The starting design is a nanobody modelled against the bacterial protein GrpE. Its CDR3 lies between a strand and neighbouring helices of the target, CDR1 touches both strand and helix, and CDR2 sits at the end of a helix.

GrpE sequence: MQNNNAKVKGEQKETNKKDEKDLKIEELENQNKRVLADYRNLENRAGQERGEWILKANKQLLLNILPVLDTLIQASKHSGNESLTLSLQQFAGILEKEGVRKIETLGKNFDPNLMEGIQTIEGEDGKVIEELRTGYMLYDKVLRPAQVSVGKGK

Starting nanobody: EVQLVESGGGVVQPGGSLRLSCAASGFTSNKLIMYWYRQAAGIERELIASIMENGFAYYVDSVKGRFTISRDNSENTMYLQMNSLRAEDTGLYYCARDRVAGGFWGIDWNPEKLYWGQGTLVTVSS

Here is the predicted structure of the unmutated complex.
């Protein structure tokens, strides 16, 4: 029971040695907290970068597939083939799960963020009159803009 | 305004031939599918042939081998050459053209999303 610590120099030297060990322990604990924080920050940055890499890889593959998808959609409309239509619906389900959605065009206002105005034709000013190529979103980003004909009033 | 105008219909004997034309005006792109439909009395319109931008053609079985669809992209005109005509080919023949390339999700062909011509009458009778 040495709560009083009344001894001047002896307790100061013993207290100084305890203070040195306590300071070293605190220093090591603070260093450990800093390393853990740095690790968590690195882990967060690595996760973000990996997500960006995966998105970019999927984007390029999807871009290479889209012209084939365009042809298959037209073939389905052209023939009314039930087997082809079912296969395209399955393909659409997979694409939707990967975050792909069609850009809505016909009758909408022209939006240069989502669409390319290929030409103007007679119709309601600023409205999309025709869709010449389907556009797609990948999550909240444009994967491929739609190509449209935009109305210009008489 | 965009318009489709059919011509070439008429009266012909069984075994005869006719050539239908569809002139498209107000369009500047040939990327969209064009179609021939026919409507016999009391029956809904039926697709009989269609042609894609690249010239690939589709025919229903009842006209395959007898009808030939073609398109002249420079003149924005589609044709239907009808040979070996039969009485059951009698009807009103319509030209149609897509307004949209898409339709992927819930592939939903909707006739209201097509441009339609007025139709040209073909009568096959002896």
């Amino acid at each position: 029971m040495q709560n009083n610590n009344a001894k001047v120099k002896g307790e100061q030297k013993e207290t100084n040695k305890k203070d040195e060990k306590d300071l070293k322990i605190e220093e090591l604990e603070n260093q450990n907290k800093r390393v853990l924080a740095d690790y968590r920050n690195l882990e967060n940055r690595a996760g973000q970068e990996r997500g960006e890499w995966i998105l970019k890889a999927n984007k390029q593959l999807l871009l290479n597939i889209l012209p084939v998808l365009d042809t298959l959609i037209q073939a389905s409309k052209h023939s009314g083939n039930e087997s082809l239509t079912l296969s395209l619906q399955q393909f659409a389900g997979i694409l939707e799960k990967e975050g792909v959605r069609k850009i809505e065009t016909l009758g909408k206002n022209f939006d240069p963020n989502l669409m390319e105005g290929i030409q103007t034709i007679e119709g309601e000013d600023g409205k999309v009159i025709e869709e010449l190529r389907t556009g797609y979103m990948l999550y909240d980003k444009v994967l491929r803009p739609a190509q449209v004909s935009v109305g210009k009033g008489k | 305004e965009v318009q489709l105008v059919e011509s070439g219909g008429g009266v012909v004997q069984p075994g005869g031939s006719l050539r239908l034309s569809c002139a498209a005006s107000g369009f500047t792109s040939n990327k969209l599918i064009m179609y021939w439909y026919r409507q016999a009395a009391g029956i809904e319109r039926e697709l009989i042939a269609s042609i894609m931008e690249n010239g690939f053609a589709y025919y229903v079985d009842s006209v395959k081998g007898r009808f030939t669809i073609s398109r002249d992209n420079s003149e924005n005109t589609m044709y239907l050459q009808m040979n070996s005509l039969r009485a059951e080919d009698t009807g009103l023949y319509y030209c149609a053209r897509d307004r949209v390339a898409g339709g992927f999700w819930g592939i939903d062909w909707n006739p209201e999303k097509l441009y339609w011509g007025q139709g040209t009458l073909v009568t096959v009778s002896s």

Nothing here was measured: all structures and outcomes are computed predictions. Residues are numbered sequentially along each chain, not by an antibody scheme. Each design builds on the best so far, the current lead.

## Design 1: L32T/I33P

In CDR1, Leu32 rests against GrpE's Leu132, and Ile33 against its Gln74 and His78. The L32T/I33P variant is predicted to bind the target worse. No reliable binding position emerges. Threonine offers less nonpolar surface and proline constrains the backbone, so either could unsettle the loop.

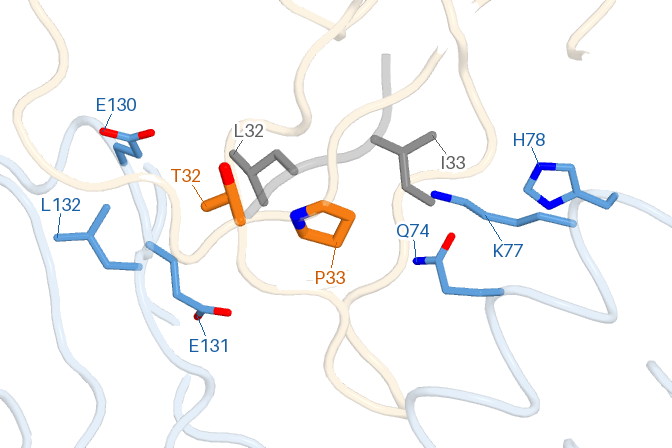
L32T/I33P near GrpE's Gln74, His78 and Leu132, with old side chains gray, new ones orange and target residues blue. Each close-up shows one of several predicted models, with close polar atoms joined by dashes; the discussion ignores those that don't recur across predictions.

## Design 2: L32T/R97E/R99Y

Besides Leu32, this changes Arg97, salt-bridged to GrpE's Glu130, and Arg99, whose backbone pairs with that of the target's Glu131. The predicted effect on binding, judged against the current lead, is a large reduction. The complex is too uncertain to read, though placing one glutamate opposite another plausibly causes repulsion.

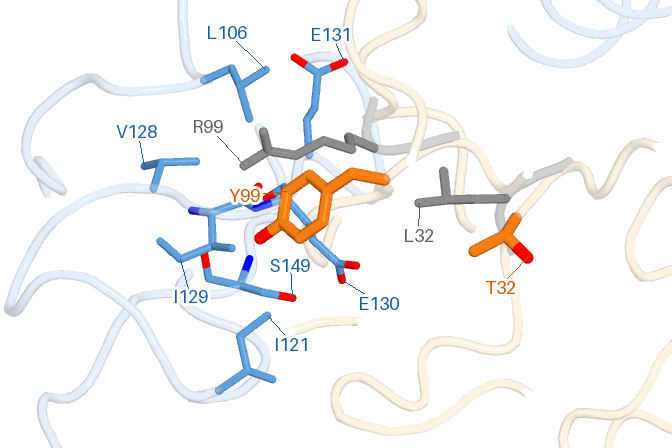
R99Y and L32T overlaid on the lead's pose, near GrpE's Leu106, Glu130 and Glu131.

## Design 3: K31Y/A57Q/R99V/G102D

Lys31, Arg99 and Gly102 all hydrogen-bond through their backbones: the first to GrpE's Gln74, the second to its Glu131, and the third to its Lys77, Glu131 and Thr134. Ala57 grazes the target's His78. The variant is expected to leave the nanobody far less able to bind. Its placement is unclear, but a glycine held so closely may leave no room for aspartate.

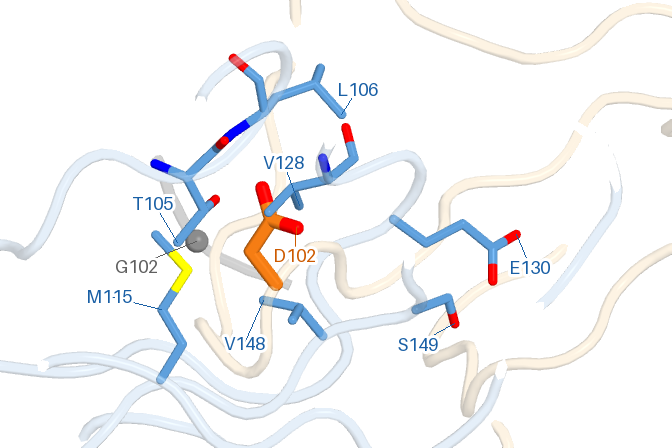
G102D superimposed on the lead's pose, with GrpE's Thr105, Leu106 and Glu130.

## Design 4: V100I/K113D

In CDR3, Val100 lies against GrpE's Leu106 and Glu131, its backbone bonded to the target's Lys77. Lys113 has no lasting contact. The V100I/K113D variant is predicted to bind better and becomes the current lead.

Ile100 keeps valine's contacts and Asp113 brushes the target's Leu106, while the nanobody's Phe104 leaves GrpE's Leu69 and Ile73. Isoleucine may fill the space more fully, though either mutation could account for the gain.

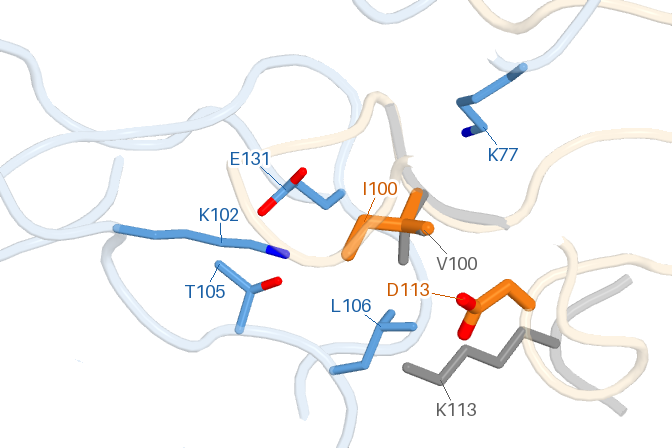
V100I/K113D beside GrpE's Lys77, Leu106 and Glu131.

## Design 5: Y58F/R97K/D108K

CDR2's Tyr58 covers GrpE's His78 and Ser79. In CDR3, Arg97 pairs with the target's Glu130, and Asp108 has no regular partner. The computed effect on binding is an improvement, and all three mutations carry forward.

Phe58 keeps the same packing, suggesting the hydroxyl is dispensable. Neither lysine holds the target, so the salt bridge goes. Meanwhile Thr28 switches its hydrogen bond from GrpE's Gln119 to Glu130, and Phe27 settles against the target's Gln119 and Ile121. This CDR1 rearrangement may compensate.

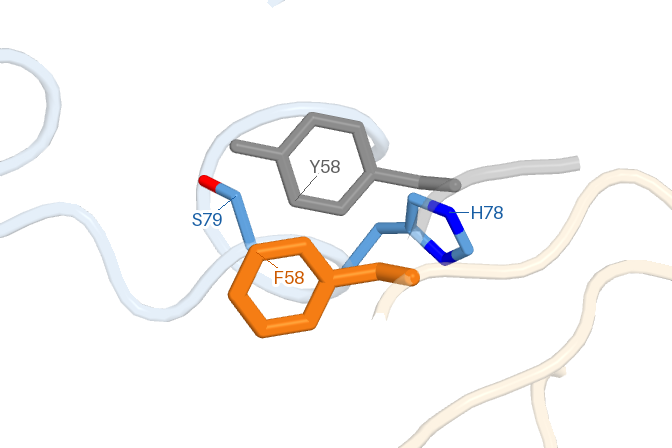
Y58F beside GrpE's His78 and Ser79.

## Design 6: T28R/F58Q/R99F/W105M

Thr28 bonds to GrpE's Glu130, Phe58 covers its His78, and Arg99 meets its Leu106, Ile129 and Glu131. Trp105 lies across the target's Ala92, Leu95, Glu96 and Tyr136. The variant is expected to leave the nanobody much less able to bind. No dependable complex results, perhaps because all three loops are disturbed at once.

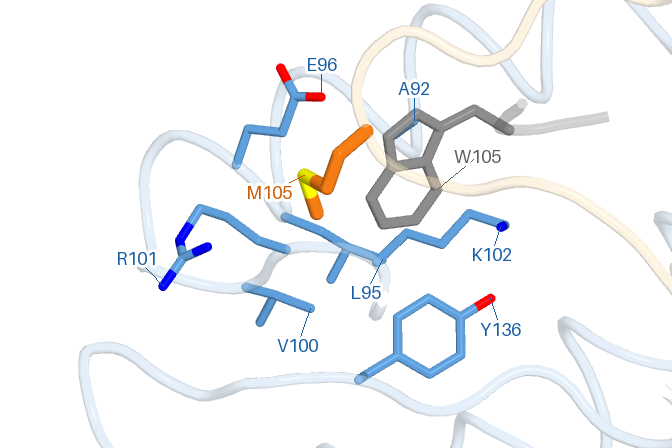
W105M laid onto the lead's pose, among GrpE's Ala92, Leu95, Glu96 and Tyr136.

## Design 7: F58R/I100N

Two nonpolar residues turn polar: Phe58, against GrpE's His78 and Ser79, and Ile100, against its Leu106 and Glu131. The F58R/I100N variant is predicted to bind far worse.

Arg58 retains both neighbours, but Asn100 stops packing against the target's Glu131, and the adjacent Arg99 releases GrpE's Leu106 and Ile129. The polar replacements probably fit these surfaces less well.

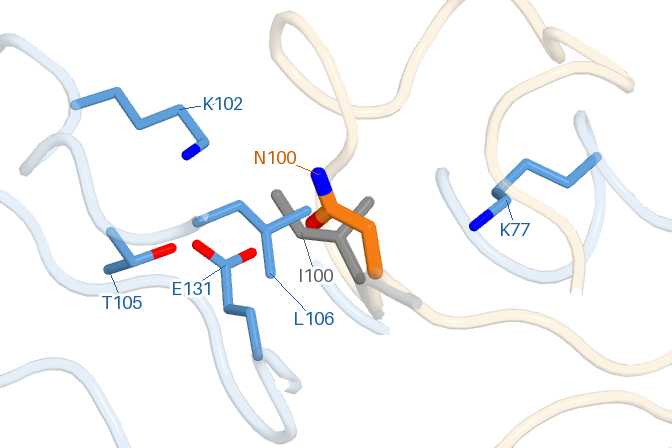
I100N with GrpE's Lys77, Leu106 and Glu131.

## Design 8: I33N/D98Q

Ile33 touches GrpE's Gln74 and His78, while Asp98 forms a salt bridge with Lys77 on the same target helix. The modelled effect on binding is a large reduction. The new contacts are uncertain, but removing both nonpolar packing and a complementary charge likely loosens the hold on this helix.

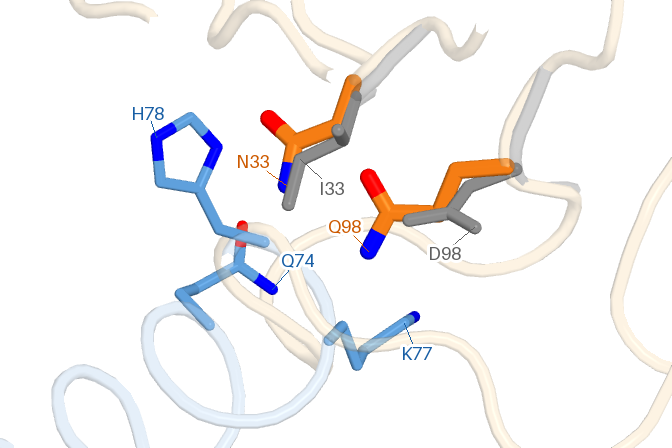
I33N/D98Q overlaid on the lead's pose, beside GrpE's Gln74, Lys77 and His78.

## Design 9: K31T/I51Y/F104R/I107L

In the current lead, neither Lys31 nor Phe104 keeps a stable contact. Ile51 skims GrpE's His78, and Ile107 its Thr85 and Gln89. The variant is expected to leave the nanobody better able to bind, and it takes over as lead.

Arg104 forms a salt bridge with GrpE's Glu104, Leu107 packs against its Gln89, and the unchanged Trp109 reaches its Lys77. Thr31 and Tyr51 make only glancing contact. The new CDR3 interactions are a plausible explanation, although no mutation is tested alone.

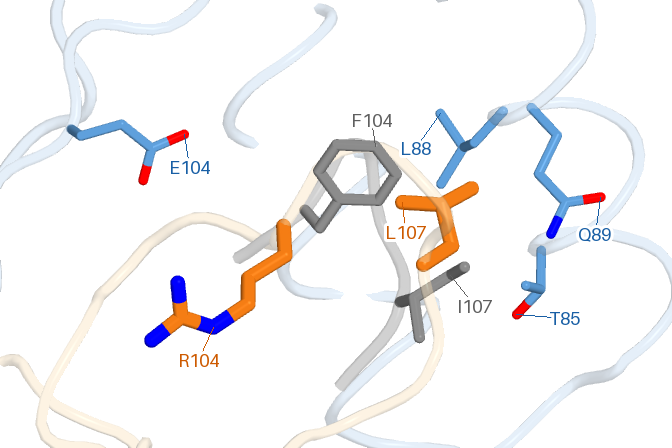
F104R and I107L with GrpE's Thr85, Gln89 and Glu104.

## Design 10: F27L/S50K/I100V

Phe27 rests on GrpE's Gln119 and Ile121, Ser50 hydrogen-bonds to its His78, and Ile100 meets its Leu106 and Glu131. This variant is predicted to bind much worse than the current lead.

Val100 preserves its contacts, but Leu27 loses the target's Gln119. Lys50 bonds to the helix backbone, while the nanobody's Ile33, Met52 and Phe58 all lose GrpE's His78. The long lysine may crowd the histidine out of its niche.

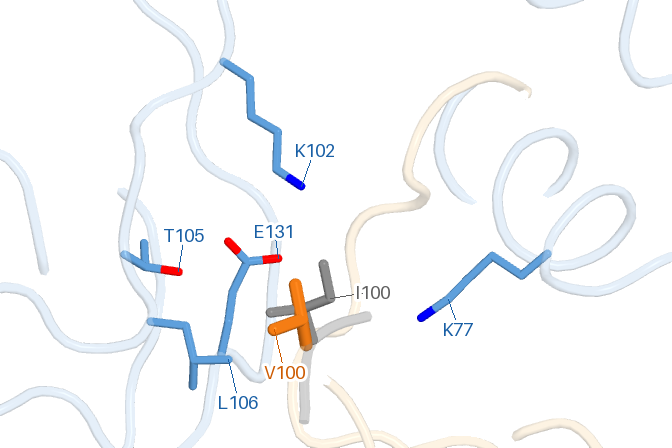
I100V near GrpE's Lys77, Leu106 and Glu131.

## Design 11: A101S/L107P

Ala101 makes backbone hydrogen bonds to GrpE's Gln74, Lys77 and Glu131 and touches its Leu132. Leu107 leans on the target's Gln89. The predicted effect on binding is a steep reduction. The nanobody cannot be placed reliably; proline may distort CDR3, or serine's hydroxyl may suit alanine's snug site poorly.

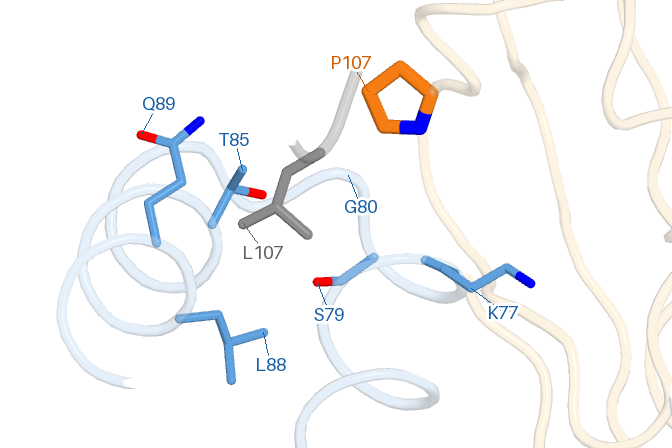
L107P superimposed on the lead's pose, near GrpE's Thr85, Leu88 and Gln89.

## Design 12: Y35E/F58Q/I100K

Tyr35 grazes GrpE's Lys77, Phe58 covers its His78 and Ser79, and Ile100 sits by its Leu106 and Glu131. The variant is expected to leave the nanobody far less able to bind.

Glu35 gains a salt bridge to the target's Lys77, but Lys100 loses the backbone bond to that residue, possibly through charge repulsion. Gln58 loses GrpE's Ser79, and Ile33 and Met52 slip off its His78. The new bridge apparently cannot offset these losses.

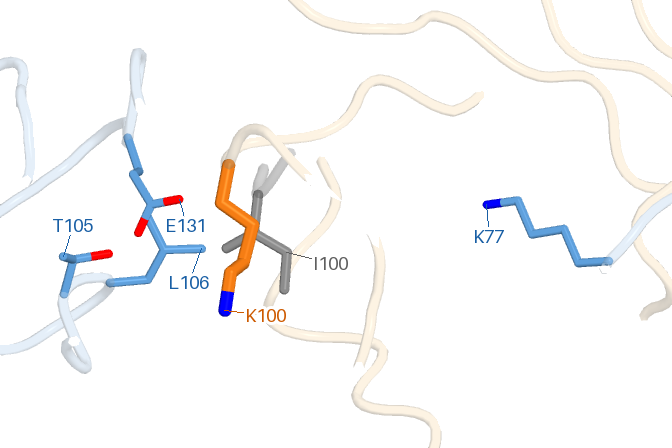
I100K beside GrpE's Lys77, Leu106 and Glu131.

## Design 13: I33V/S50Y/Y51F/D113N

Ile33 and Ser50 hold GrpE's His78, Tyr51 lightly touches it, and Asp113 brushes the target's Leu106. This variant is predicted to bind far worse. There is no trustworthy structure to explain why, but bulky tyrosine in place of Ser50 is the least conservative change and a reasonable suspect.

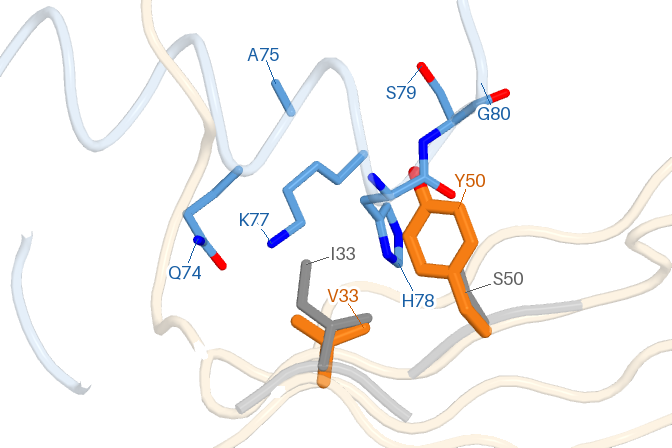
S50Y and I33V laid onto the lead's pose, around GrpE's Gln74 and His78.

## Design 14: T31E/R99F/W109M/E112D

Thr31 skims GrpE's Leu132, and Glu112 its Leu106. Arg99 engages the target's Leu106, Ile129 and Glu131, while Trp109 lies against its Lys77. The computed effect on binding is a large reduction. The geometry is unresolved, though phenylalanine lacks arginine's hydrogen-bond donors and methionine lacks tryptophan's broad face, and both losses could matter.

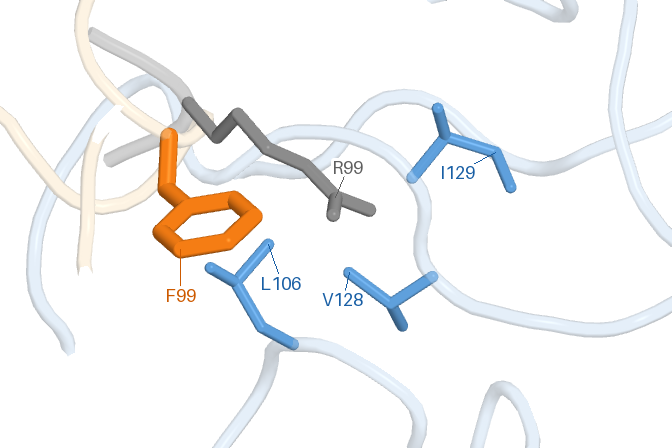
R99F overlaid on the lead's pose, with GrpE's Leu106, Val128 and Ile129.

## Design 15: I100N/L107I/L114F

Ile100 contacts GrpE's Lys77, Leu106 and Glu131, Leu107 meets its Gln89, and Leu114 has no consistent partner. The variant is expected to leave the nanobody less able to bind.

Asn100 keeps its contacts here, while Ile107 shifts to the target's Ile73 and Leu88. Gly102 loses its bond to GrpE's Lys77, and Arg104 loses its salt bridge, suggesting a less favourable seating of CDR3.

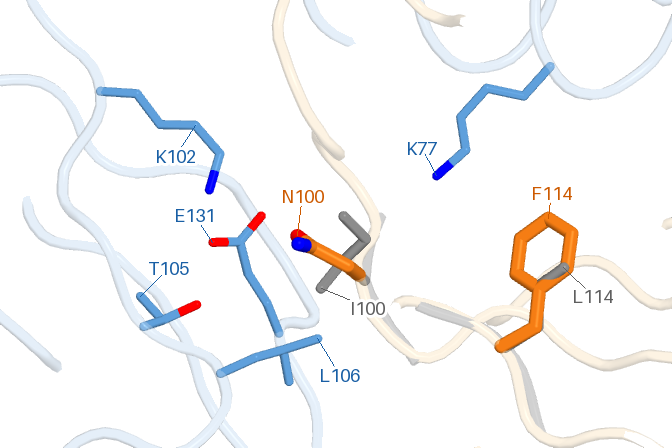
I100N and L114F with GrpE's Lys77, Leu106 and Glu131.

## Design 16: T28N/S50K/F58W

Thr28 hydrogen-bonds to GrpE's Glu130, and Ser50 and Phe58 flank its His78. The T28N/S50K/F58W variant is predicted to bind much worse. It finds no convincing position, perhaps because two larger side chains overfill the space around the histidine.

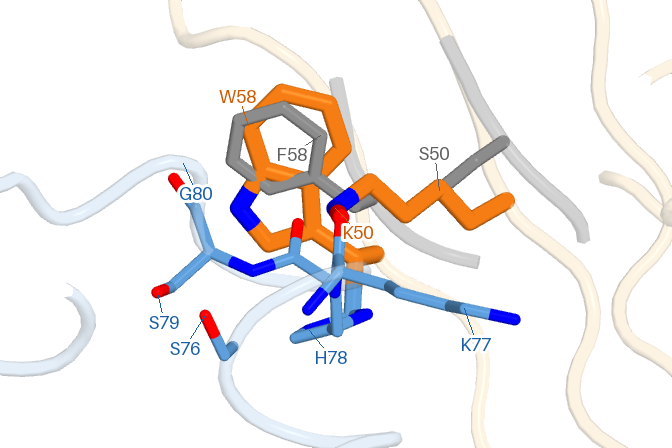
S50K and F58W superimposed on the lead's pose, beside GrpE's Lys77, His78 and Ser79.

## What GrpE wants from a binder

Design 9 is the best overall and is predicted to bind far better than the start. It carries K31T/I51Y/Y58F/R97K/V100I/F104R/I107L/D108K/K113D.

Final sequence: EVQLVESGGGVVQPGGSLRLSCAASGFTSNTLIMYWYRQAAGIERELIASYMENGFAFYVDSVKGRFTISRDNSENTMYLQMNSLRAEDTGLYYCAKDRIAGGRWGLKWNPEDLYWGQGTLVTVSS

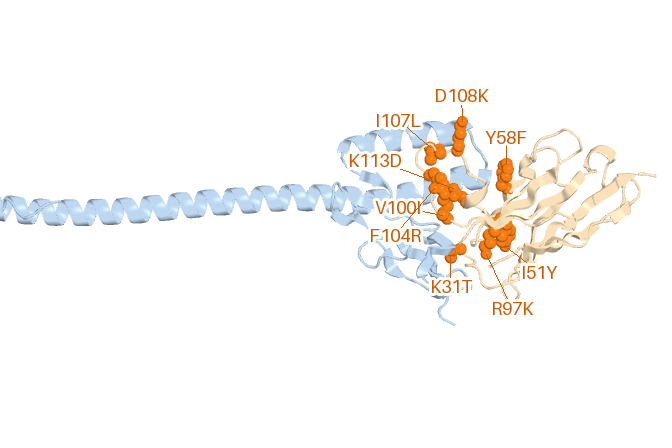
The final complex, with GrpE pale blue, the nanobody pale orange and side chains that differ from the start as orange spheres.

Because the mutations come in groups, preferences at single positions are inferences. The predictions favor a CDR3 whose backbone bonds to GrpE's Lys77 and Glu131, with acidic Asp98, long, basic Arg99, nonpolar Ile100, and small Ala101 and Gly102. Further along, they favor Arg104 opposite the target's Glu104, with Trp105, Leu107 and Trp109 providing large packing surfaces.

Around GrpE's His78, they favor a small, hydrogen-bonding Ser50 amid nonpolar Ile33, Met52 and Phe58. CDR1 adds packing through Phe27 and Leu32, and a hydrogen bond from Thr28 to the target's Glu130.

The predictions disfavor designs that enlarge nanobody position 50, put strongly polar or charged residues at 58 or 100, replace Ile33 or Arg99, or introduce proline into the contacting loops.